# Mutating an antibody Fv against leucine-rich repeat-containing protein 7

The target is leucine-rich repeat-containing protein 7: MSSKRSLLVRLVPCRCLRGEEETVTSLDYSHCSLEQVPKEIFSFEKTLEELYLDANQIEELPKQLFNCQLLHRLSLPDNDLSVLPPAIANLVNLRGFDVA

The starting Fv, with VH and VL each numbered sequentially: VH: EVQLEESGPELVKPGASVKISCKASGYTFTSYIMNWLRQKPGQGLEWIGWVYGSFPIYNEKFKDKATLTADTSSSIVYMHLSSLTSDDNAVYFCTRGSSHKDGHYWGEGTLLTVSS VL: DILMTQTPLSLPVSLGDQASISCRSSQSLLIGSGYNRLEWYLQKPGQSPTLLIYKASNRLSGVPDRFSGSGSGTDFTLKISRVEAEDLGVYYCFQSYEFPYTFGAGTKLEVK

Predicted complex (target, then binder):
Amino acid sequence: MSSKRSLLVRLVPCRCLRGEEETVTSLDYSHCSLEQVPKEIFSFEKTLEELYLDANQIEELPKQLFNCQLLHRLSLPDNDLSVLPPAIANLVNLRGFDVA
Amino acid sequence: EVQLEESGPELVKPGASVKISCKASGYTFTSYIMNWLRQKPGQGLEWIGWVYGSFPIYNEKFKDKATLTADTSSSIVYMHLSSLTSDDNAVYFCTRGSSHKDGHYWGEGTLLTVSS
Amino acid sequence: DILMTQTPLSLPVSLGDQASISCRSSQSLLIGSGYNRLEWYLQKPGQSPTLLIYKASNRLSGVPDRFSGSGSGTDFTLKISRVEAEDLGVYYCFQSYEFPYTFGAGTKLEVK
Repeated sequence: MSSKRSLLVRLVPCRCLRGEEETVTSLDYSHCSLEQVPKEIFSFEKTLEELYLDANQIEELPKQLFNCQLLHRLSLPDNDLSVLPPAIANLVNLRGFDVA
Repeated sequence: EVQLEESGPELVKPGASVKISCKASGYTFTSYIMNWLRQKPGQGLEWIGWVYGSFPIYNEKFKDKATLTADTSSSIVYMHLSSLTSDDNAVYFCTRGSSHKDGHYWGEGTLLTVSS
Repeated sequence: DILMTQTPLSLPVSLGDQASISCRSSQSLLIGSGYNRLEWYLQKPGQSPTLLIYKASNRLSGVPDRFSGSGSGTDFTLKISRVEAEDLGVYYCFQSYEFPYTFGAGTKLEVK
């Protein structure tokens, strides 16, 4: 059973960590003073299931984010977004979404 | 300053359709999710779906009943309800459901009465 | 779908009493960034619901401090330390953790 490969990775010093395992399914970039979605998340587009970008200064989402087809949770509250790309419809597994 | 103004009460016949509106003012319309809820007489609250900009998400229970659209240039969200029956009798609310420092706002509700 | 179970469904009180309302979800509402997608609303008769508590424990600005929310994961509580007449109405818990968003059935707070 492969259901237990999920790993939350947070950035350091903004609580970002490269995963302790090679398979990364969850990334937390909350409170990282980001102005853009970090490009390194696209290395995980085939495995990423949850992405937390809470409390940053992101104004737009890159189209590549919507290639993360396993993504079922996308959290973006407390950013500066004004419109979503139409490509958000590509996230067919999306079940949890928070913005603004 | 933020205001959500719903269209007025609707009295309709079974089988008809109705379009309810929610006009938003006092904030950047495309920056927030607009939810639709319903409350049948004497009952609790049900989430119908939401619109973010022009992108809708629906509760599966309501996919065949409700269609959510928006006119972003006018800051109006619409809910079209089709094939009405007395089961659709309810108050319908729009709400900007942010729970953050930017406040939380509800329309006053639109009473829909389907008379047989 | 996440089932939200409120108890009790009816809560008669005397004014000045403490009131406690329970909400349990059928799965955890705690997101990976560390907070619960759980809210508490009050609906007074003939009015739209109003938000009291967000993120399980955060009081919205303007809500009296006699209201407090607690709990995490699947088990949440709203407490009112001293019930006043304007607190009467129906209380709902609400999850926005995953679609479809769902409410509890409500707890009617009323004078006995």

All structures and binding effects described here are computed, not measured.

## VH Trp50 to Met

Does this mutation improve or worsen binding? It improves predicted binding, and the variant becomes the running best.

VH Trp50 packs against target Phe97, which methionine only grazes. However, VH Ile57 now reaches target Phe97, VH Ile33 reaches target Asp98, and VL Phe99 reaches target Gly96. A slimmer, flexible side chain may let these neighbours settle closer.

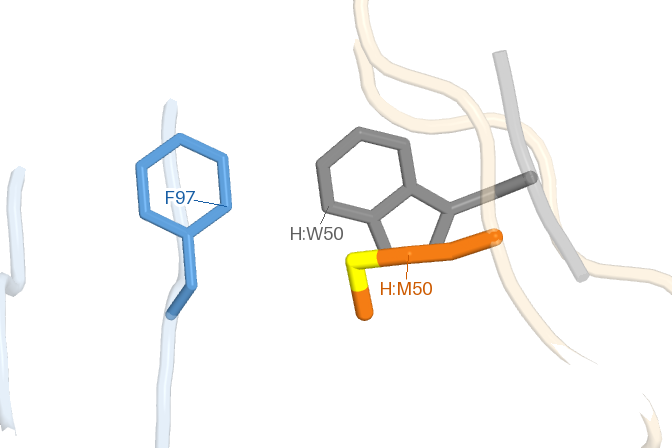
VH Trp50 to Met beside target Phe97, with the old side chain gray, the new one orange and target residues blue. Throughout, dashed lines are the polar contacts of just the one model drawn; the text counts only contacts that most of the models share.

## VH Ser31 to Trp, Tyr52 to Ala and Asp102 to Arg

Do these mutations help or hurt? They hurt the prediction badly.

No reliable bound structure emerges. Previously, VH Ser31 hydrogen-bonds to the target's Leu81 backbone, and VH Tyr52 covers target Leu84, Ile88, Phe97 and Val99. Losing that ring or crowding VH 31 could outweigh any relief from removing VH Asp102's negative charge near target Asp78.

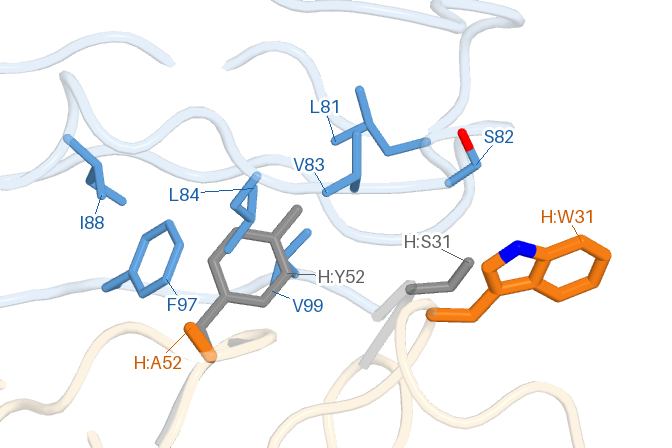
VH Tyr52 to Ala and Ser31 to Trp near target Leu81, Leu84 and Phe97.

## VH Ser31 to Gly, Ile33 to Leu and Tyr52 to Trp

Should this be considered a gain-of-binding variant? Yes, it gains predicted binding and becomes the running best.

VH Trp52 keeps target Leu84, Phe97 and Val99, and trades Ile88 for Leu61 and Pro85. VH Leu33 preserves isoleucine's contacts, while VH Gly31 gives up serine's hydrogen bond. The broader ring plausibly suits this hydrophobic patch, though its contribution is not isolated.

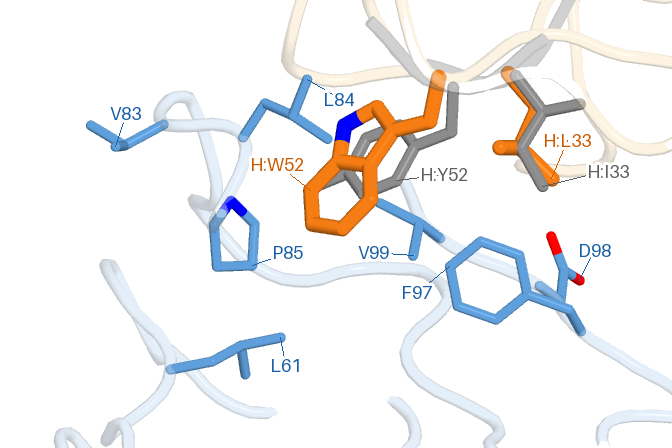
VH Tyr52 to Trp and Ile33 to Leu with target Leu61, Pro85 and Phe97.

## VH Ser54 to Met and His100 to Asn; VL Tyr101 to Gln

Would these mutations be worth keeping? No, predicted binding declines sharply.

VH Asn100 gains a hydrogen bond to target Asp78, which histidine only brushes. But VL Gln101 loses tyrosine's bond to the target's Phe97 backbone, VH Met54 finds no stable partner, and VH Trp52 loses target Leu61 and Pro85. One new polar contact apparently cannot compensate.

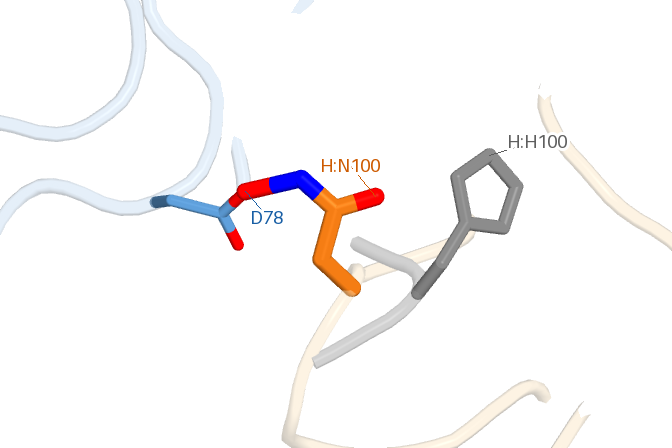
VH His100 to Asn beside target Asp78.

## VH Thr30 to Gln and Ser98 to Thr; VL Ser33 to Thr

Does this trio improve or worsen binding? Neither; it looks neutral in the prediction, so the running best stands.

VH Gln30 swaps a hydrogen bond to the target's Ser82 backbone for packing on Ser82 and Leu84. VH Thr98 loses serine's bond to target Asp98, while VL Thr33 keeps serine's contacts. A new backbone bond between VH Gly31 and target Ala100 may help balance the losses.

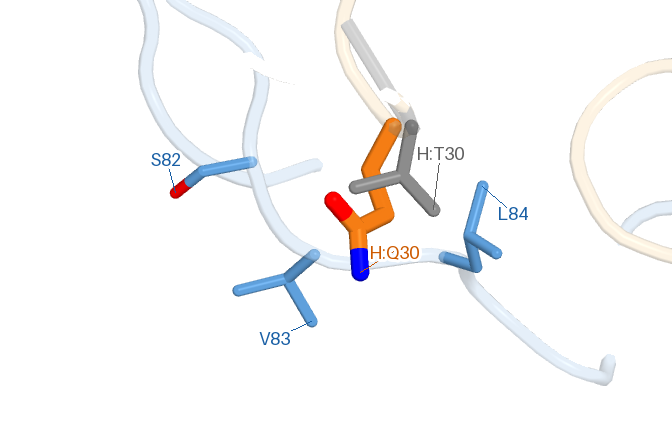
VH Thr30 to Gln near target Ser82, Val83 and Leu84.

## VH Trp52 to His

Does histidine here help or hurt? It hurts predicted binding severely.

Tryptophan spans target Leu61, Leu84, Pro85, Phe97 and Val99; with histidine, the complex cannot be modelled confidently. This lone mutation suggests that a smaller, more polar ring cannot cover the hydrophobic patch as tryptophan or tyrosine does.

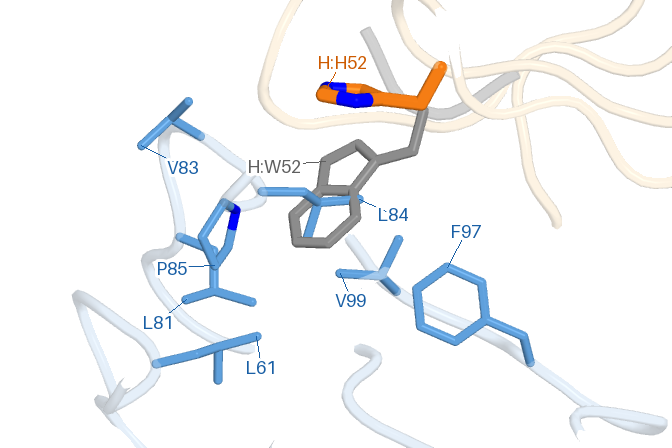
VH Trp52 to His among target Leu61, Leu84, Phe97 and Val99.

## VH Met50 to Ala and Lys101 to His; VL Ser33 to Gln

Is this a gain-of-binding variant? No, it loses much predicted binding.

VL Gln33 trades packing on target Asp28 for a hydrogen bond to target Ser30. VH Ala50 and His101 lose their predecessors' light contacts with target Phe97 and Asp78, respectively, and VH Leu33 slips off target Asp98 and Val99. Alanine may be too small to support its neighbours.

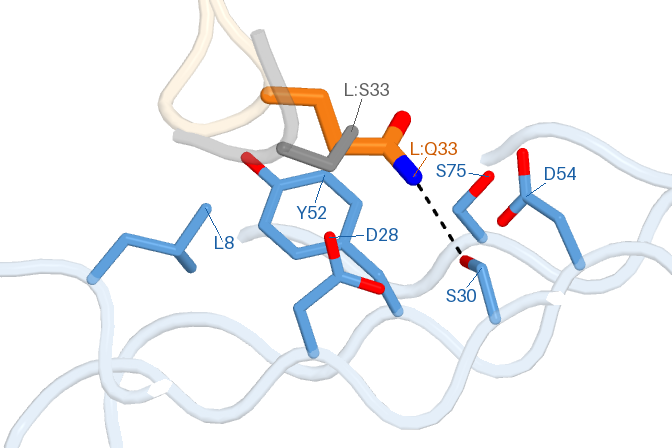
VL Ser33 to Gln near target Asp28, Ser30 and Tyr52.

## VH Phe55 to Tyr; VL Phe99 to Gln and Tyr101 to Asn

Are these worth adopting? No, modelled binding falls steeply.

VL Gln99 adds hydrogen bonds to the target backbone at Gly96 and Phe97 but loses phenylalanine's packing on Leu94 and Gly96. VL Asn101 loses tyrosine's bond to target Phe97, and VH Tyr55 drops target Leu84. Small polar groups seem poor replacements for the two VL rings.

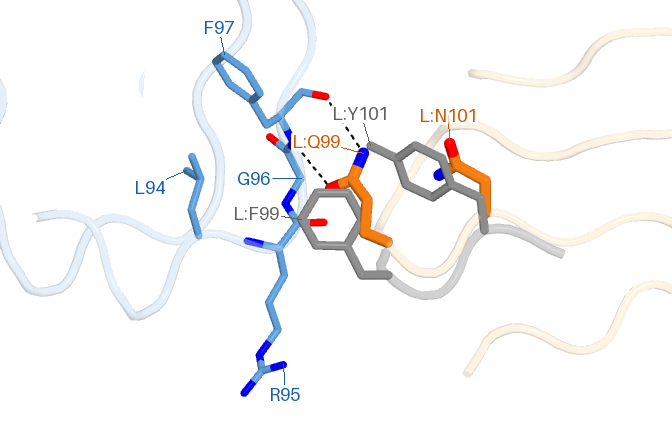
VL Phe99 to Gln and Tyr101 to Asn along target Leu94 to Phe97.

## VL Ile31 to Thr

Does threonine improve or worsen binding? Neither; predicted binding is about level, and isoleucine stays.

Threonine retains target Tyr52 but loses Arg73. New hydrogen bonds, from VL Ser33 to target Asp28 and VL Tyr35 to target Ser75, may make up the difference.

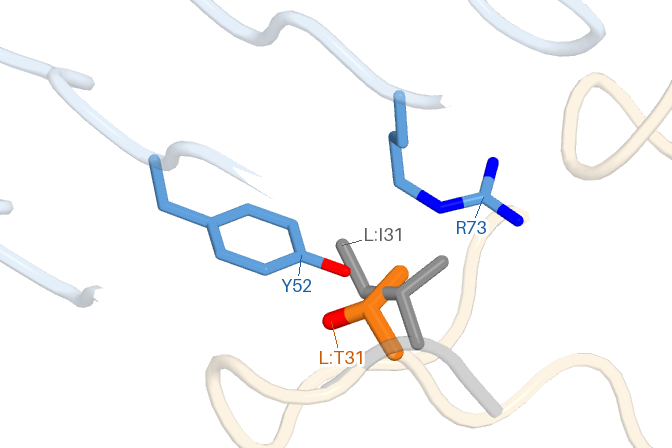
VL Ile31 to Thr beside target Tyr52 and Arg73.

## VH Thr30 to Val; VL Asn36 to Ser and Arg37 to Lys

Do these mutations help or hurt? They help predicted binding, giving a new running best.

VH Val30 exchanges threonine's hydrogen bond for packing on target Ser82, Val83 and Leu84. Backbone hydrogen bonds form from VH Gly31 to target Leu81 and Ala100, and from VH Leu33 to target Val99. VL Lys37 keeps the salt bridge to target Asp98, and VL 36 still makes no lasting contact. A snugger VH loop may explain the gain, though no single mutation can be credited.

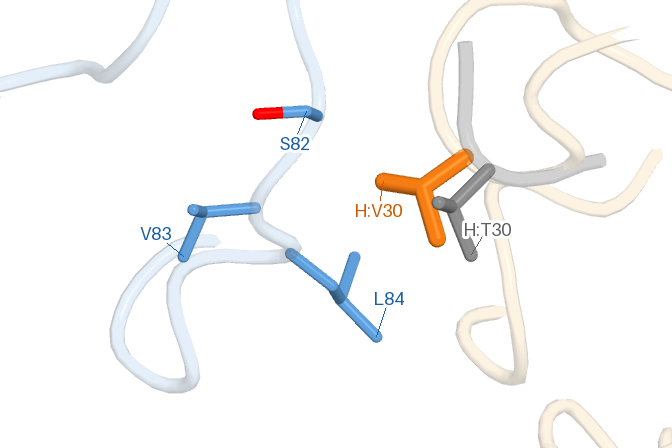
VH Thr30 to Val against target Ser82, Val83 and Leu84.

## VH Leu33 to Pro and Trp52 to His; VL Phe99 to Leu

Does this count as a gain-of-binding variant? No, the predicted loss is large.

The model finds no convincing complex, as with VH His52 alone. Proline also lacks the backbone NH that VH Leu33 may use to bond with target Val99, and VL Leu99 removes the ring lying along target Leu94 to Gly96.

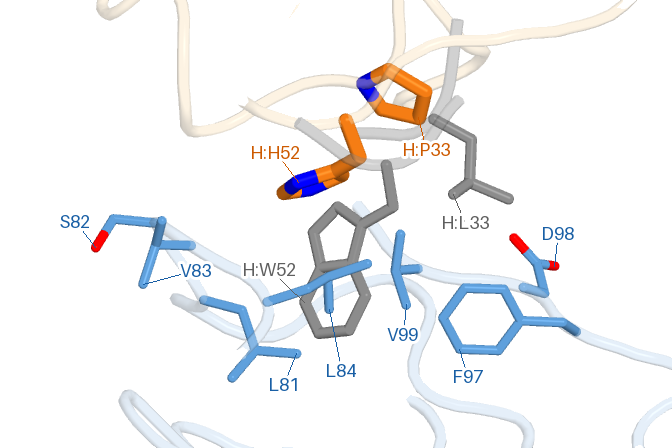
VH Trp52 to His and Leu33 to Pro near target Leu84, Phe97 and Val99.

## VL Tyr35 to Gly

Would glycine be worth keeping? Not especially; predicted binding barely changes, so tyrosine remains.

The hydrogen bond to target Asp54 disappears, as does the one between VH Gly31 and target Leu81. Such bonds may add little when water can replace them.

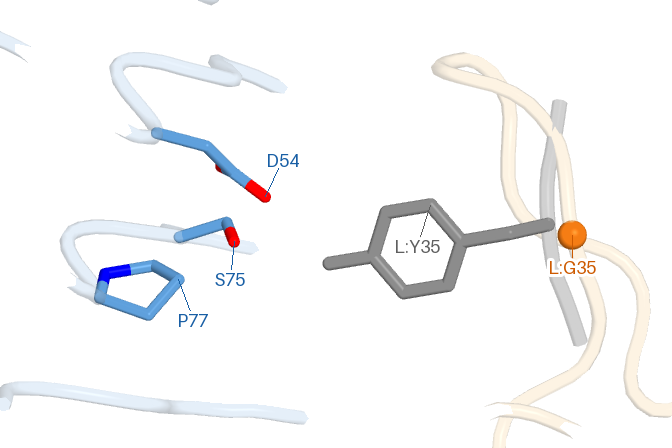
VL Tyr35 to Gly near target Asp54, Ser75 and Pro77.

## VH Leu33 to Pro; VL Tyr35 to Asn and Phe99 to Leu

Does this combination improve or worsen binding? It greatly worsens the prediction.

No trustworthy binding geometry appears, even with VH Trp52 intact. Since VL Tyr35 seems dispensable, suspicion falls on VH Pro33 or VL Leu99, which replace residues gripping the target between Leu94 and Val99.

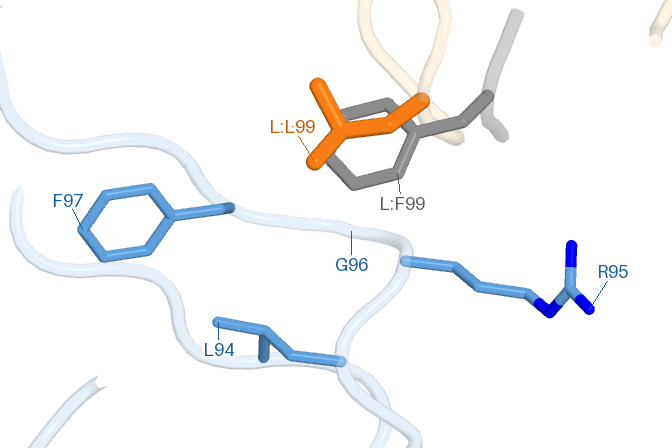
VL Phe99 to Leu beside target Leu94 to Phe97.

## VH His104 to Glu

Does glutamate help or hurt? Neither, by the prediction, and it is not carried forward.

Neither residue holds a contact with the target, which probably explains why the charge is tolerated. VH Leu33 loses its backbone bond to target Val99 without evident cost.

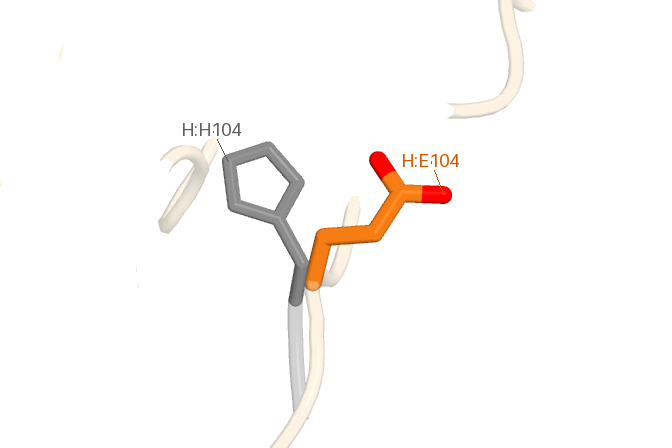
VH His104 to Glu, with no target residue close enough to draw.

## VH Phe55 to Leu; VL Glu98 to Leu and Phe99 to Ile

Should this variant be considered a gain? No, computed binding drops heavily.

VH Leu55 keeps target Ile88 but loses Ala89. VL Leu98 and Ile99 still contact target Arg95, but isoleucine misses Leu94 and Gly96. The backbone bonds of VH Gly31 and Leu33 also vanish. Branched side chains may lack the reach of the rings.

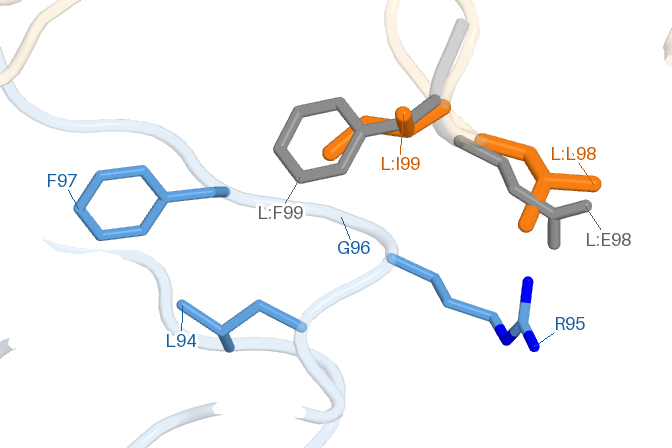
VL Phe99 to Ile and Glu98 to Leu around target Leu94, Arg95 and Gly96.

## VH Gly31 to Asn and Leu33 to Asp; VL Ser33 to Glu

Would these be worth adopting? No, predicted binding declines greatly.

VH Asn31 bonds to target Leu81 but loses glycine's link to Ala100. VH Asp33 retains only packing on target Val99, and VL Glu33 leaves target Tyr52. Both new carboxylates are plausibly unwelcome: one where leucine meets target Phe97 and Asp98, the other near target Asp28 and Asp54.

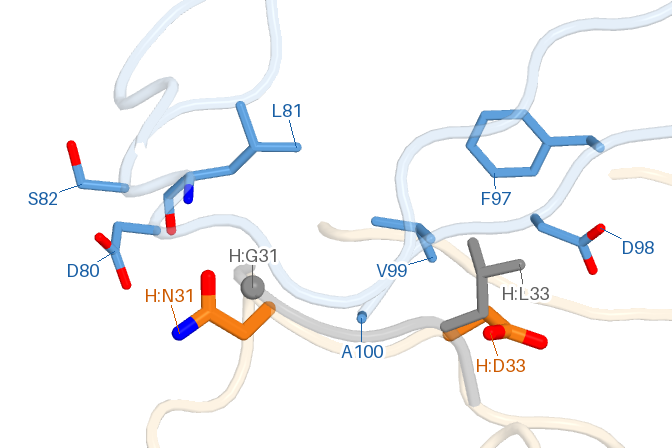
VH Gly31 to Asn and Leu33 to Asp near target Leu81, Asp98 and Val99.

## VH Gly31 to Ser and Trp52 to His; VL Phe99 to Leu

Do these mutations improve or worsen binding? They worsen predicted binding considerably.

The bound arrangement is too uncertain to read contacts from. Losing VH Trp52's hydrophobic coverage could suffice, so little can be concluded about VH Ser31 or VL Leu99.

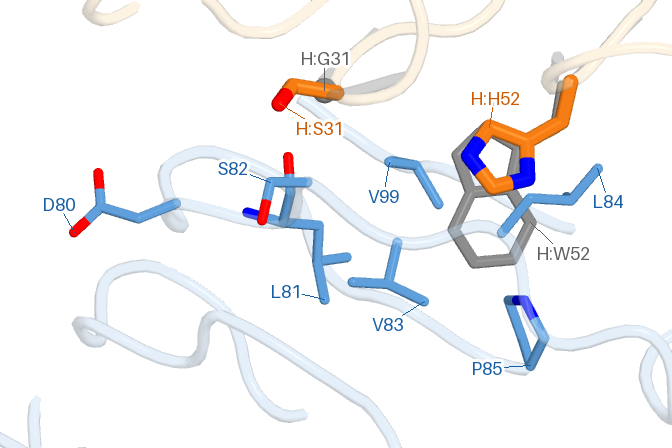
VH Trp52 to His and Gly31 to Ser, overlaid on the earlier pose near target Leu81, Leu84 and Val99.

## The final design and what the target favors

The overall best carries VH Val30, Gly31, Leu33, Met50 and Trp52, with VL Ser36 and Lys37. It has a confidently modelled interface and far better predicted binding than the start.

Its sequence: VH: EVQLEESGPELVKPGASVKISCKASGYTFVGYLMNWLRQKPGQGLEWIGMVWGSFPIYNEKFKDKATLTADTSSSIVYMHLSSLTSDDNAVYFCTRGSSHKDGHYWGEGTLLTVSS VL: DILMTQTPLSLPVSLGDQASISCRSSQSLLIGSGYSKLEWYLQKPGQSPTLLIYKASNRLSGVPDRFSGSGSGTDFTLKISRVEAEDLGVYYCFQSYEFPYTFGAGTKLEVK

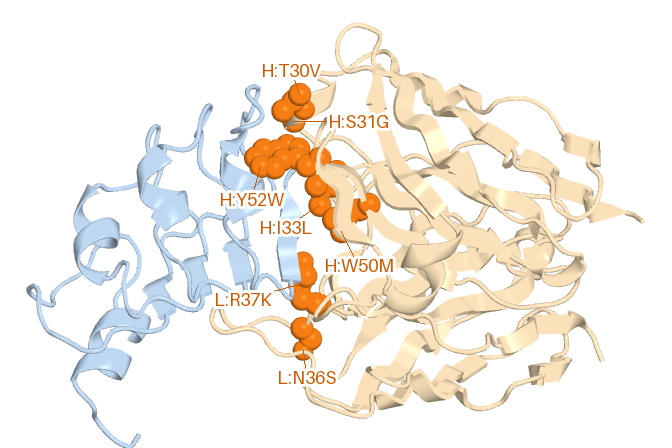
The final complex, with the target pale blue, the binder pale orange and mutated side chains as orange spheres.

The predictions favor a large aromatic at VH 52, over the target's hydrophobic patch around Leu84, Phe97 and Val99, with a slimmer methionine at VH 50. On evidence from combined mutations, they also favor nonpolar residues at VH 30 and 33, flanking a glycine that bonds to the target backbone. The same kind of evidence supports VH Phe55 against target Ile88 and Ala89, and VL Phe99 and Tyr101 along target Leu94 to Phe97. A positive side chain at VL 37 pairs with target Asp98.

VL 31, VL 35 and VH 104 tolerate the substitutions tried. The clearest thing to avoid is histidine at VH 52. Proline or aspartate at VH 33 and loss of the rings at VL 99 or 101 also accompany large predicted losses, even in variants that gain hydrogen bonds.